# A helical minibinder against a Bacillus lipoprotein

Our target is a lipoprotein from Bacillus: MKKFITLFIIILGLSGCSEEKFESYKEADQHLMKEIADGKIDLNKVNDKYTAEGTKISEDEFDSLKKYSKLHFEDDGIEITRDDNVTHIQEKPTEAFGTDMNIYWKYENGTYKIEKIENYE

And here is our starting binder, 66 residues long: NYAYGLSLPTLYELYSLIGQAHFQVRKPNYGEVDPEVEAAFKAIKRILKEAILEAREEEEREEEEQ

Predicted starting complex, target first:
């Protein structure tokens, strides 16, 4: 009995230590955009790390995220609005006029994951 | 001096406010919006975009004449 409980705690502890978790969807969207802007994450890894069960981001959605991430960090060229677990991104009119995007976040397995992206034209 | 008698900073603020309102309308039901409502927001954004672009061109002309 005691030996199984000890082993169980060790396994749970190792799993918890190896997984990055976000306390808010704001933290999640900031981290995601930074990794994309820095070229540290590709589409497959976004779909592995940041999407909810049963959700995959398309190549077009990832390309749009890449554009917005670069604008954000290189030009301060986007406006971000957050409410009810949704991140809205649009280009600032001082820079250009383009599409806008909504990222719908879901709390899943102790962190925030993308449930849906809508990329508007 | 500018489009509709509005300054360029005011036009930027209006564009931002319309974008925020459009977001609030799109947010429920995961972006399902009545097509007429969606078209109305897009039309307002287009009008403001055209006004901003005109104001920018005027500002660029004034700077080049300096």
């Amino acid at each position: 009995m005691k030996k199984f409980i000890t082993l169980f705690i060790i396994i749970l502890g190792l799993s918890g230590c190896s997984e990055e978790k976000f306390e808010s969807y704001k933290e999640a969207d900031q981290h995601l955009m930074k990794e994309i802007a820095d070229g540290k994450i590709d589409l497959n890894k976004v779909n592995d790390k940041y999407t909810a069960e049963g959700t995959k981001i398309s190549e077009d959605e990832f390309d749009s995220l890449k554009k917005y991430s670069k604008l954000h960090f290189e030009d301060d060229g986007i406006e971000i609005t957050r409410d009810d677990n949704v991140t809205h991104i649009q280009e600032k009119p001082t820079e250009a006029f383009g599409t806008d995007m909504n990222i719908y976040w879901k709390y899943e397995n102790g962190t925030y994951k993308i449930e849906k992206i809508e990329n508007y034209e | 001096n500018y489009a509709y008698g509005l300054s360029l900073p005011t036009l930027y603020e209006l564009y931002s406010l319309i974008g925020q309102a459009h977001f609030q309308v799109r947010k429920p039901n995961y972006g399902e919006v009545d097509p007429e409502v969606e078209a109305a927001f897009k039309a307002i954004k287009r009008i403001l975009k055209e006004a901003i672009l005109e104001a920018r061109e005027e500002e660029e002309r004034e700077e080049e004449e300096q």

Let's look at the site. The target's strands offer a surface where V86, H88, Y104 and Y120 lie among acidic residues, and beside it runs a loop carrying P93, T94 and F97. The binder's first helix lies across the strands, the loop after it reaches target Y104, E115 and K116, and both helices meet the F97 loop.

Every structure and binding effect I describe comes from computation, and none has been measured. We compare each mutant with the best design so far, which I'll call the incumbent.

## The strand surface and its borders

We begin with F23H, in the binder's first helix. F23 rests against target T81, D83, V86, H88 and N102. If we build in this histidine, the target is predicted to find the binder a looser partner. H23 keeps V86 and H88 and makes hydrogen bonds to D83 and N102, but loses T81. Those bonds probably don't repay the loss of a larger, nonpolar ring.

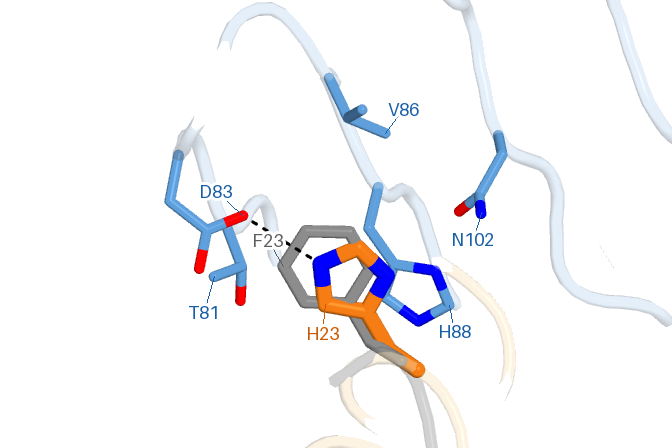
Here is F23H among target T81, D83, V86, H88 and N102, with the old side chain gray, the new one orange and target residues blue. These views use one predicted model apiece and draw its polar contacts as dashes; the discussion ignores those that don't recur across predictions.

Next is Y15F, on the same helix, where the tyrosine leans on target P93 and F97. This mutant's computed affinity decreases. F15 still touches P93 but exchanges F97 for Q90, while binder I52 picks up P93. Only a hydroxyl has gone, so perhaps that group helps orient the ring toward F97.

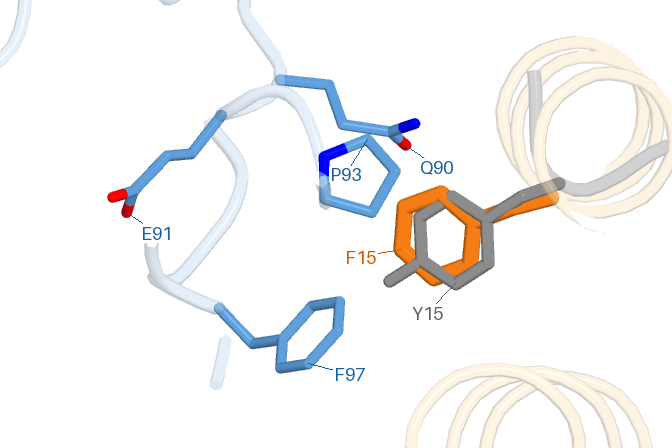
Y15F appears beside target Q90, E91, P93 and F97.

Now take Q20S with K49M. Binder Q20, in the first helix, just grazes target T81, and K49, in the second, lies against F97. When we model the pair, it appears to impair binding. S20 has no lasting contact, while M49 stays on F97. The cost could be serine's shorter reach or the loss of positive charge near an acidic target; we can't separate them.

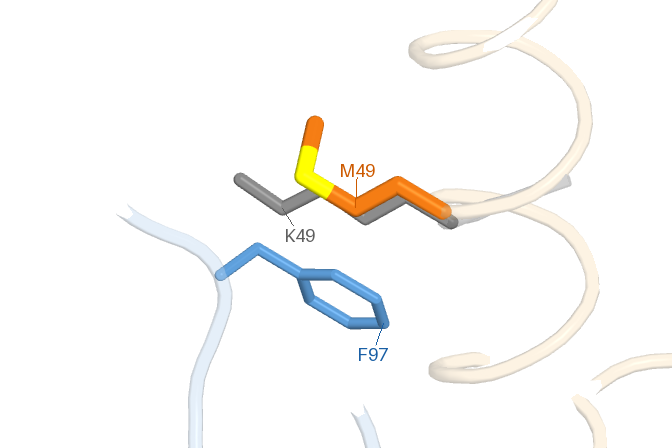
This view shows K49M with target F97.

Also in the second helix is K45Q, which replaces a lysine that forms a salt bridge with target D100. In the prediction, this mutant behaves as a greatly improved binder, and it becomes the incumbent. Q45 itself only brushes target E121. But look at the first helix: binder R26 switches its salt bridge from D100 to E118, and H22 settles against target Y120. My inference is that removing the lysine lets these residues find a better arrangement. So a salt bridge in a model isn't automatically worth keeping.

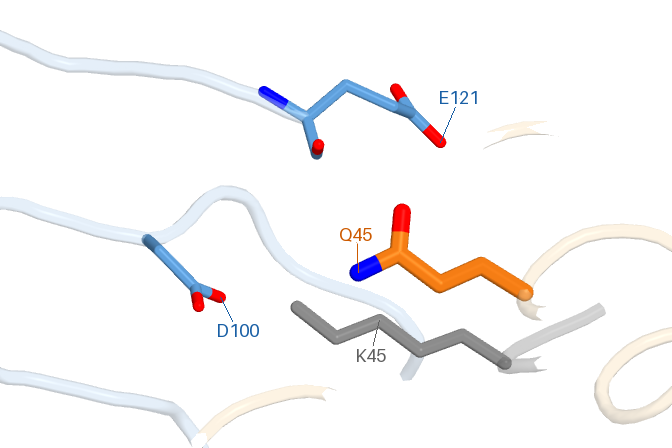
K45Q is drawn with target D100 and E121.

What about Y2P with E13A? Binder Y2 is in the opening loop, E13 is in the first helix, and neither holds a steady contact with the target. The predicted verdict: probable improvement, so both join K45Q in the incumbent. The new residues make no steady contact either, and the interface doesn't explain the gain. Proline restricts the backbone, and alanine favors a helix while removing a negative charge, but we can't credit either mutation alone.

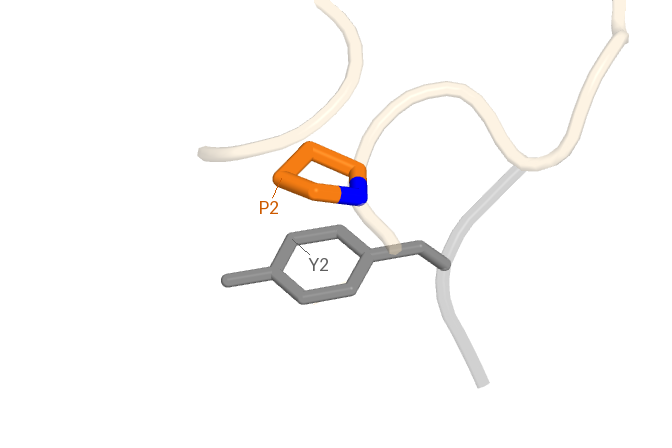
For Y2P, the old binder is laid onto the new pose, with no target residue near enough to draw.

## The acidic patches and the F97 loop

Let's combine F23K and K27L, a helical turn apart. F23 covers the patch around target V86, while K27 lies along D83, D84 and V86 and forms salt bridges with those aspartates. Carrying these mutations, the binder forms a far weaker predicted interaction than the incumbent does. No reliable bound arrangement emerges, so we have no new contacts to read. Plausibly, we have put a charge where a nonpolar ring fits and removed one where the target welcomes it.

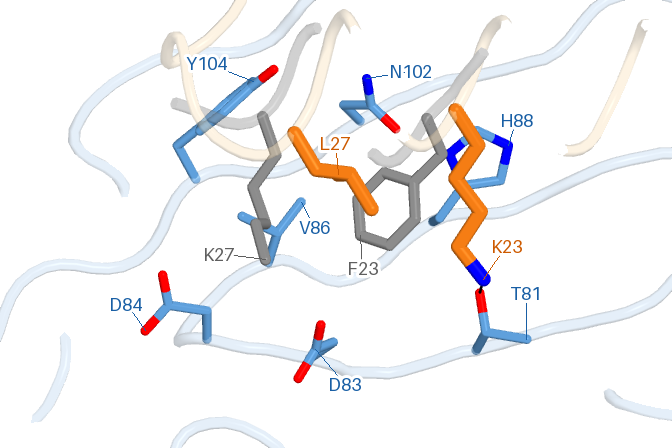
F23K and K27L are shown with target residues including D83, D84, V86 and H88.

Then comes R26P, late in the first helix. The arginine pairs with target E118 and rests against Y120. Put proline here, and we expect the target to find a much looser partner. The binder can't be placed with confidence. Proline can't make the salt bridge and lacks the backbone NH that a helix uses, so both contact and shape may suffer.

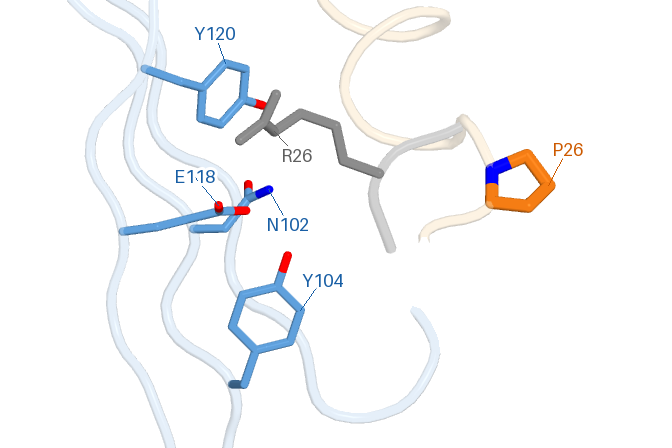
R26P is laid onto the earlier design's pose, near target N102, Y104, E118 and Y120.

Over in the second helix, we try R56L. This arginine donates hydrogen bonds to the backbone of target P93 and T94. The mutant's predicted affinity falls sharply, and its position on the target is uncertain. Leucine suits a helix, but its side chain can't donate hydrogen bonds, so this end of the binder probably loses an anchor.

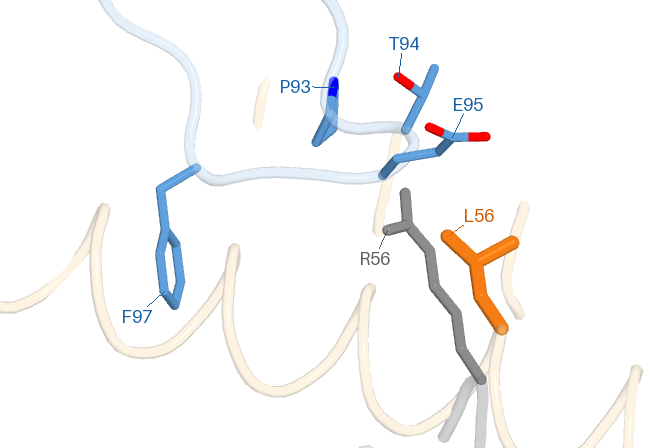
Here we see R56L beside target P93, T94, E95 and F97.

Back at the binder ring that covers target T81, D83, V86, H88 and N102, we model F23L. It appears to impair binding. L23 retains T81, V86 and H88 but misses D83 and N102. Other contacts shift too: binder Y12 loses T94, Y15 trades F97 for Q90, K27 no longer nestles against D83, and K49 gains P93 and a hydrogen bond to the G98 backbone. Leucine seems to supply the nonpolar character without the ring's breadth.

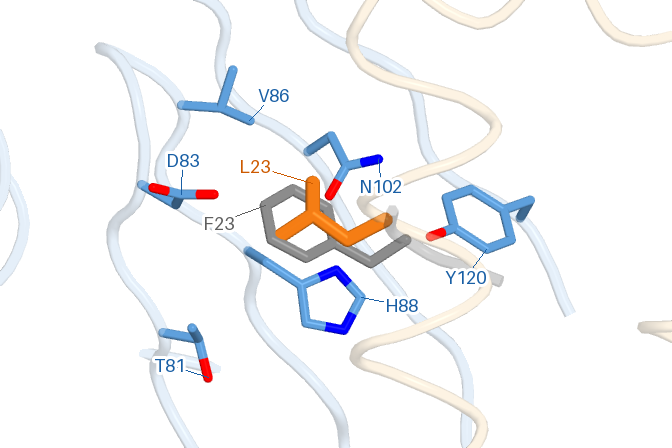
F23L sits among target T81, D83, V86, H88, N102 and Y120.

Now consider R26H, replacing the arginine that meets target E118 and Y120. This mutant behaves in the model as a severely compromised binder. H26 touches Y120 and hydrogen-bonds to it, and its backbone bonds to Y104, but the salt bridge is gone. Elsewhere, binder Y15 and H22 gain hydrogen bonds, while Y15 and I52 leave target F97 and Q24 loses its bond to D83. A short, mostly neutral histidine apparently can't replace arginine's reach and charge.

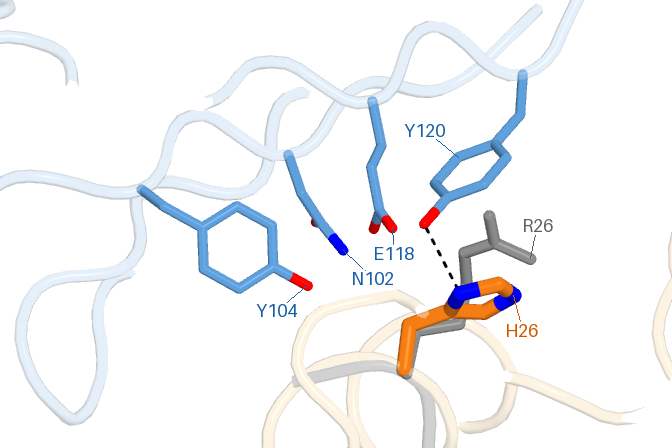
R26H is shown with target N102, Y104, E118 and Y120.

Suppose we pair R26H with G19T. Again R26 starts against target E118 and Y120, while G19, earlier in that helix, only skims H88 and Q90. The computed verdict: probable impairment, and a large one. T19 reaches Q90 and D100, and H26 hydrogen-bonds to E118, Y120 and, through its backbone, Y104. Binder S16 and Q20 turn from E79 and T81 to Q90, and Y15 again loses F97. Since R26H alone is also very costly, the missing arginine is the likely problem, and threonine doesn't rescue it.

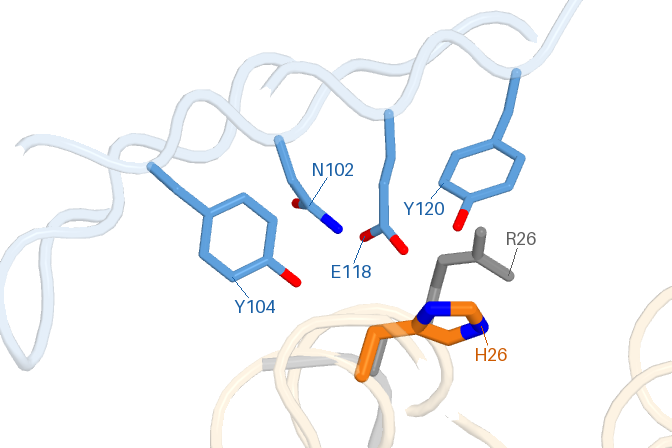
This is R26H in the double mutant, with target N102, Y104, E118 and Y120.

With R56Y, we revisit the arginine that holds the backbone of target P93 and T94. Carrying tyrosine, the binder is predicted to interact far more weakly than the incumbent. We get no trustworthy placement. Tyrosine can donate a hydrogen bond, yet like leucine it falls well short, which suggests that this loop favors arginine's flexible reach and charged, forked tip.

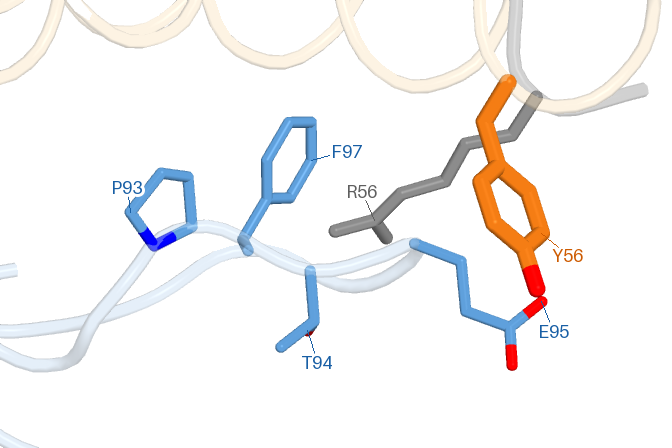
R56Y appears with target P93, T94, E95 and F97.

Next, F23T puts threonine in place of the ring lying over target V86 and H88. If we make this mutation, the target is expected to find a far looser partner. The model doesn't settle on a convincing complex. Threonine is small and polar, so it probably leaves much of the patch uncovered, and its branching is also less comfortable in a helix.

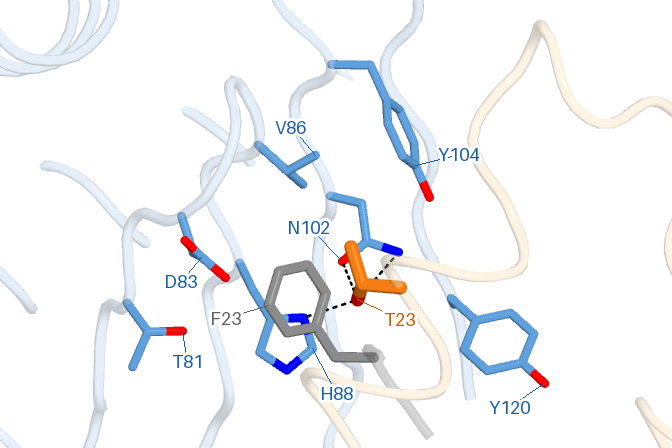
F23T is drawn with target residues including T81, V86, H88 and N102.

K49E reverses the charge of the second-helix lysine that lies against target F97. Modeled affinity drops steeply, leaving no dependable pose to inspect. Lysine offers a long hydrocarbon stem to the ring, whereas glutamate is shorter and brings negative charge toward an acidic target. Methionine kept the F97 contact in an earlier pair that also lost ground, so charge may matter here alongside packing.

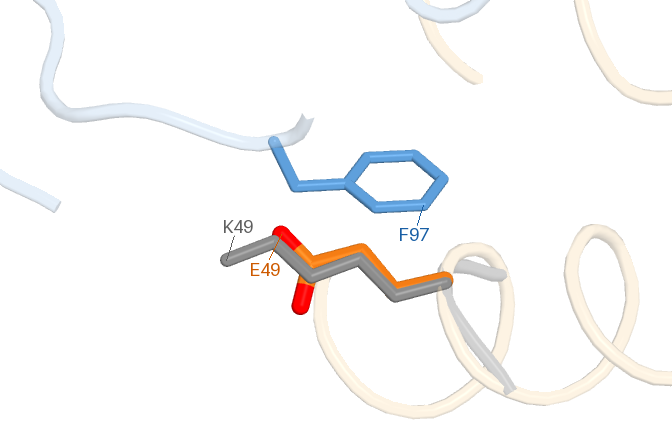
K49E is laid onto the earlier design's pose beside target F97.

## The Y120 edge and the V86 patch

Now to H22R, in the first helix, where the histidine rests against target Y120. When modeled, this mutation appears to enhance binding, and we carry it into the incumbent. R22 keeps Y120 and adds a hydrogen bond to the backbone of E121, although binder S16 loses its bond to E79. The longer side chain probably helps by reaching the backbone without leaving the ring, and its charge may suit this acidic edge.

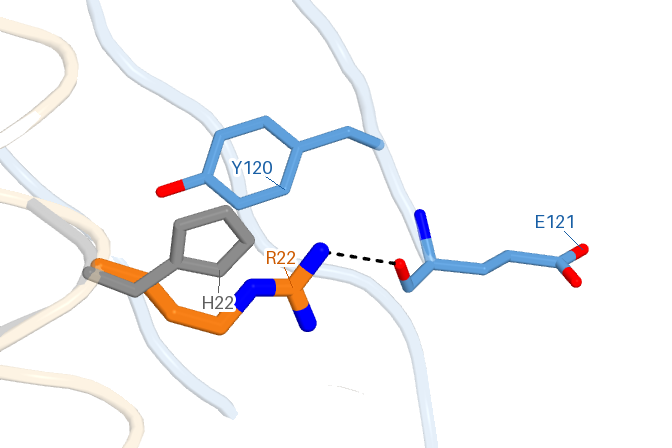
Here is H22R with target Y120 and E121.

Next door, F23S exchanges the ring spanning target T81, D83, V86, H88 and N102 for a serine. The mutant behaves as a much poorer binder in the prediction, with no clear way of sitting on the target. As with threonine, a small polar side chain seems unable to cover this surface.

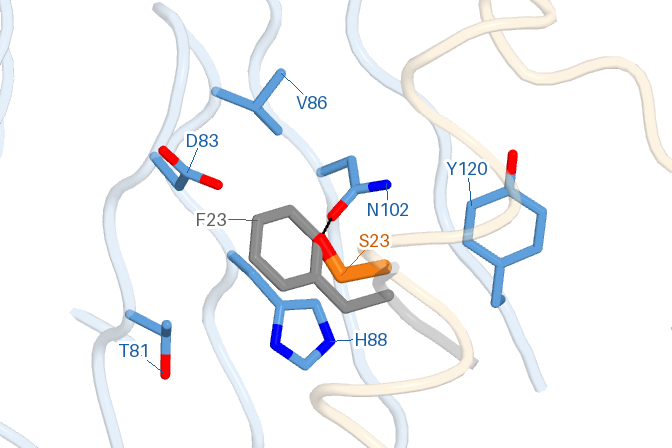
F23S is shown among target T81, D83, V86, H88, N102 and Y120.

Take F23H together with K27V. These replace the ring over target V86 and H88 and the lysine paired with D83 and D84. The prediction: probable impairment, by a wide margin. H23 touches V86 and H88 and hydrogen-bonds to N102, V27 keeps only V86, and binder Q20 loses a hydrogen bond to T81. F23H alone cost less, which hints that the lysine's salt bridges matter, though that comparison used an earlier incumbent.

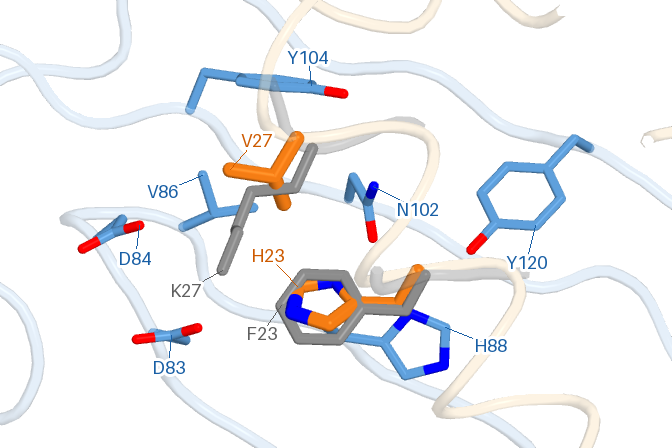
F23H and K27V appear with target residues including D83, D84, V86, H88 and N102.

## The whole interface

Our best design carries Y2P, E13A, H22R and K45Q. It is predicted to bind far better than the start, and its interface is modeled with confidence.

Its sequence is: NPAYGLSLPTLYALYSLIGQARFQVRKPNYGEVDPEVEAAFKAIQRILKEAILEAREEEEREEEEQ

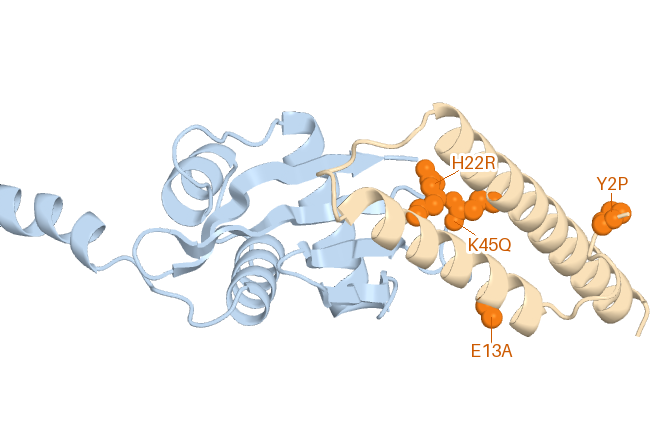
The whole final complex has the target in pale blue, the binder in pale orange and side chains that differ from the start as orange spheres.

So what does this target want from a binder? The predictions favor a broad, nonpolar ring at binder position 23, over target V86 and H88. Around it they favor long, positive side chains: R22 against Y120 and the E121 backbone, R26 paired with E118, and probably K27 at D83 and D84, though we never change K27 alone.

At the target's F97 loop, they favor binder R56 for backbone hydrogen bonds, Y15 with its hydroxyl, and K49 along the F97 ring. Binder Y12, I52 and L53 also meet that loop, Q20 and Q24 bond to T81 and D83, and Y30 and G31 hold the region around Y104, but none of these is tested on its own.

The predictions also prefer glutamine to lysine at binder position 45, and P2 with A13 as a pair. They advise against smaller or polar residues at 23, a negative charge at 49, and giving up the arginines at 26 and 56, even when a replacement offers new hydrogen bonds.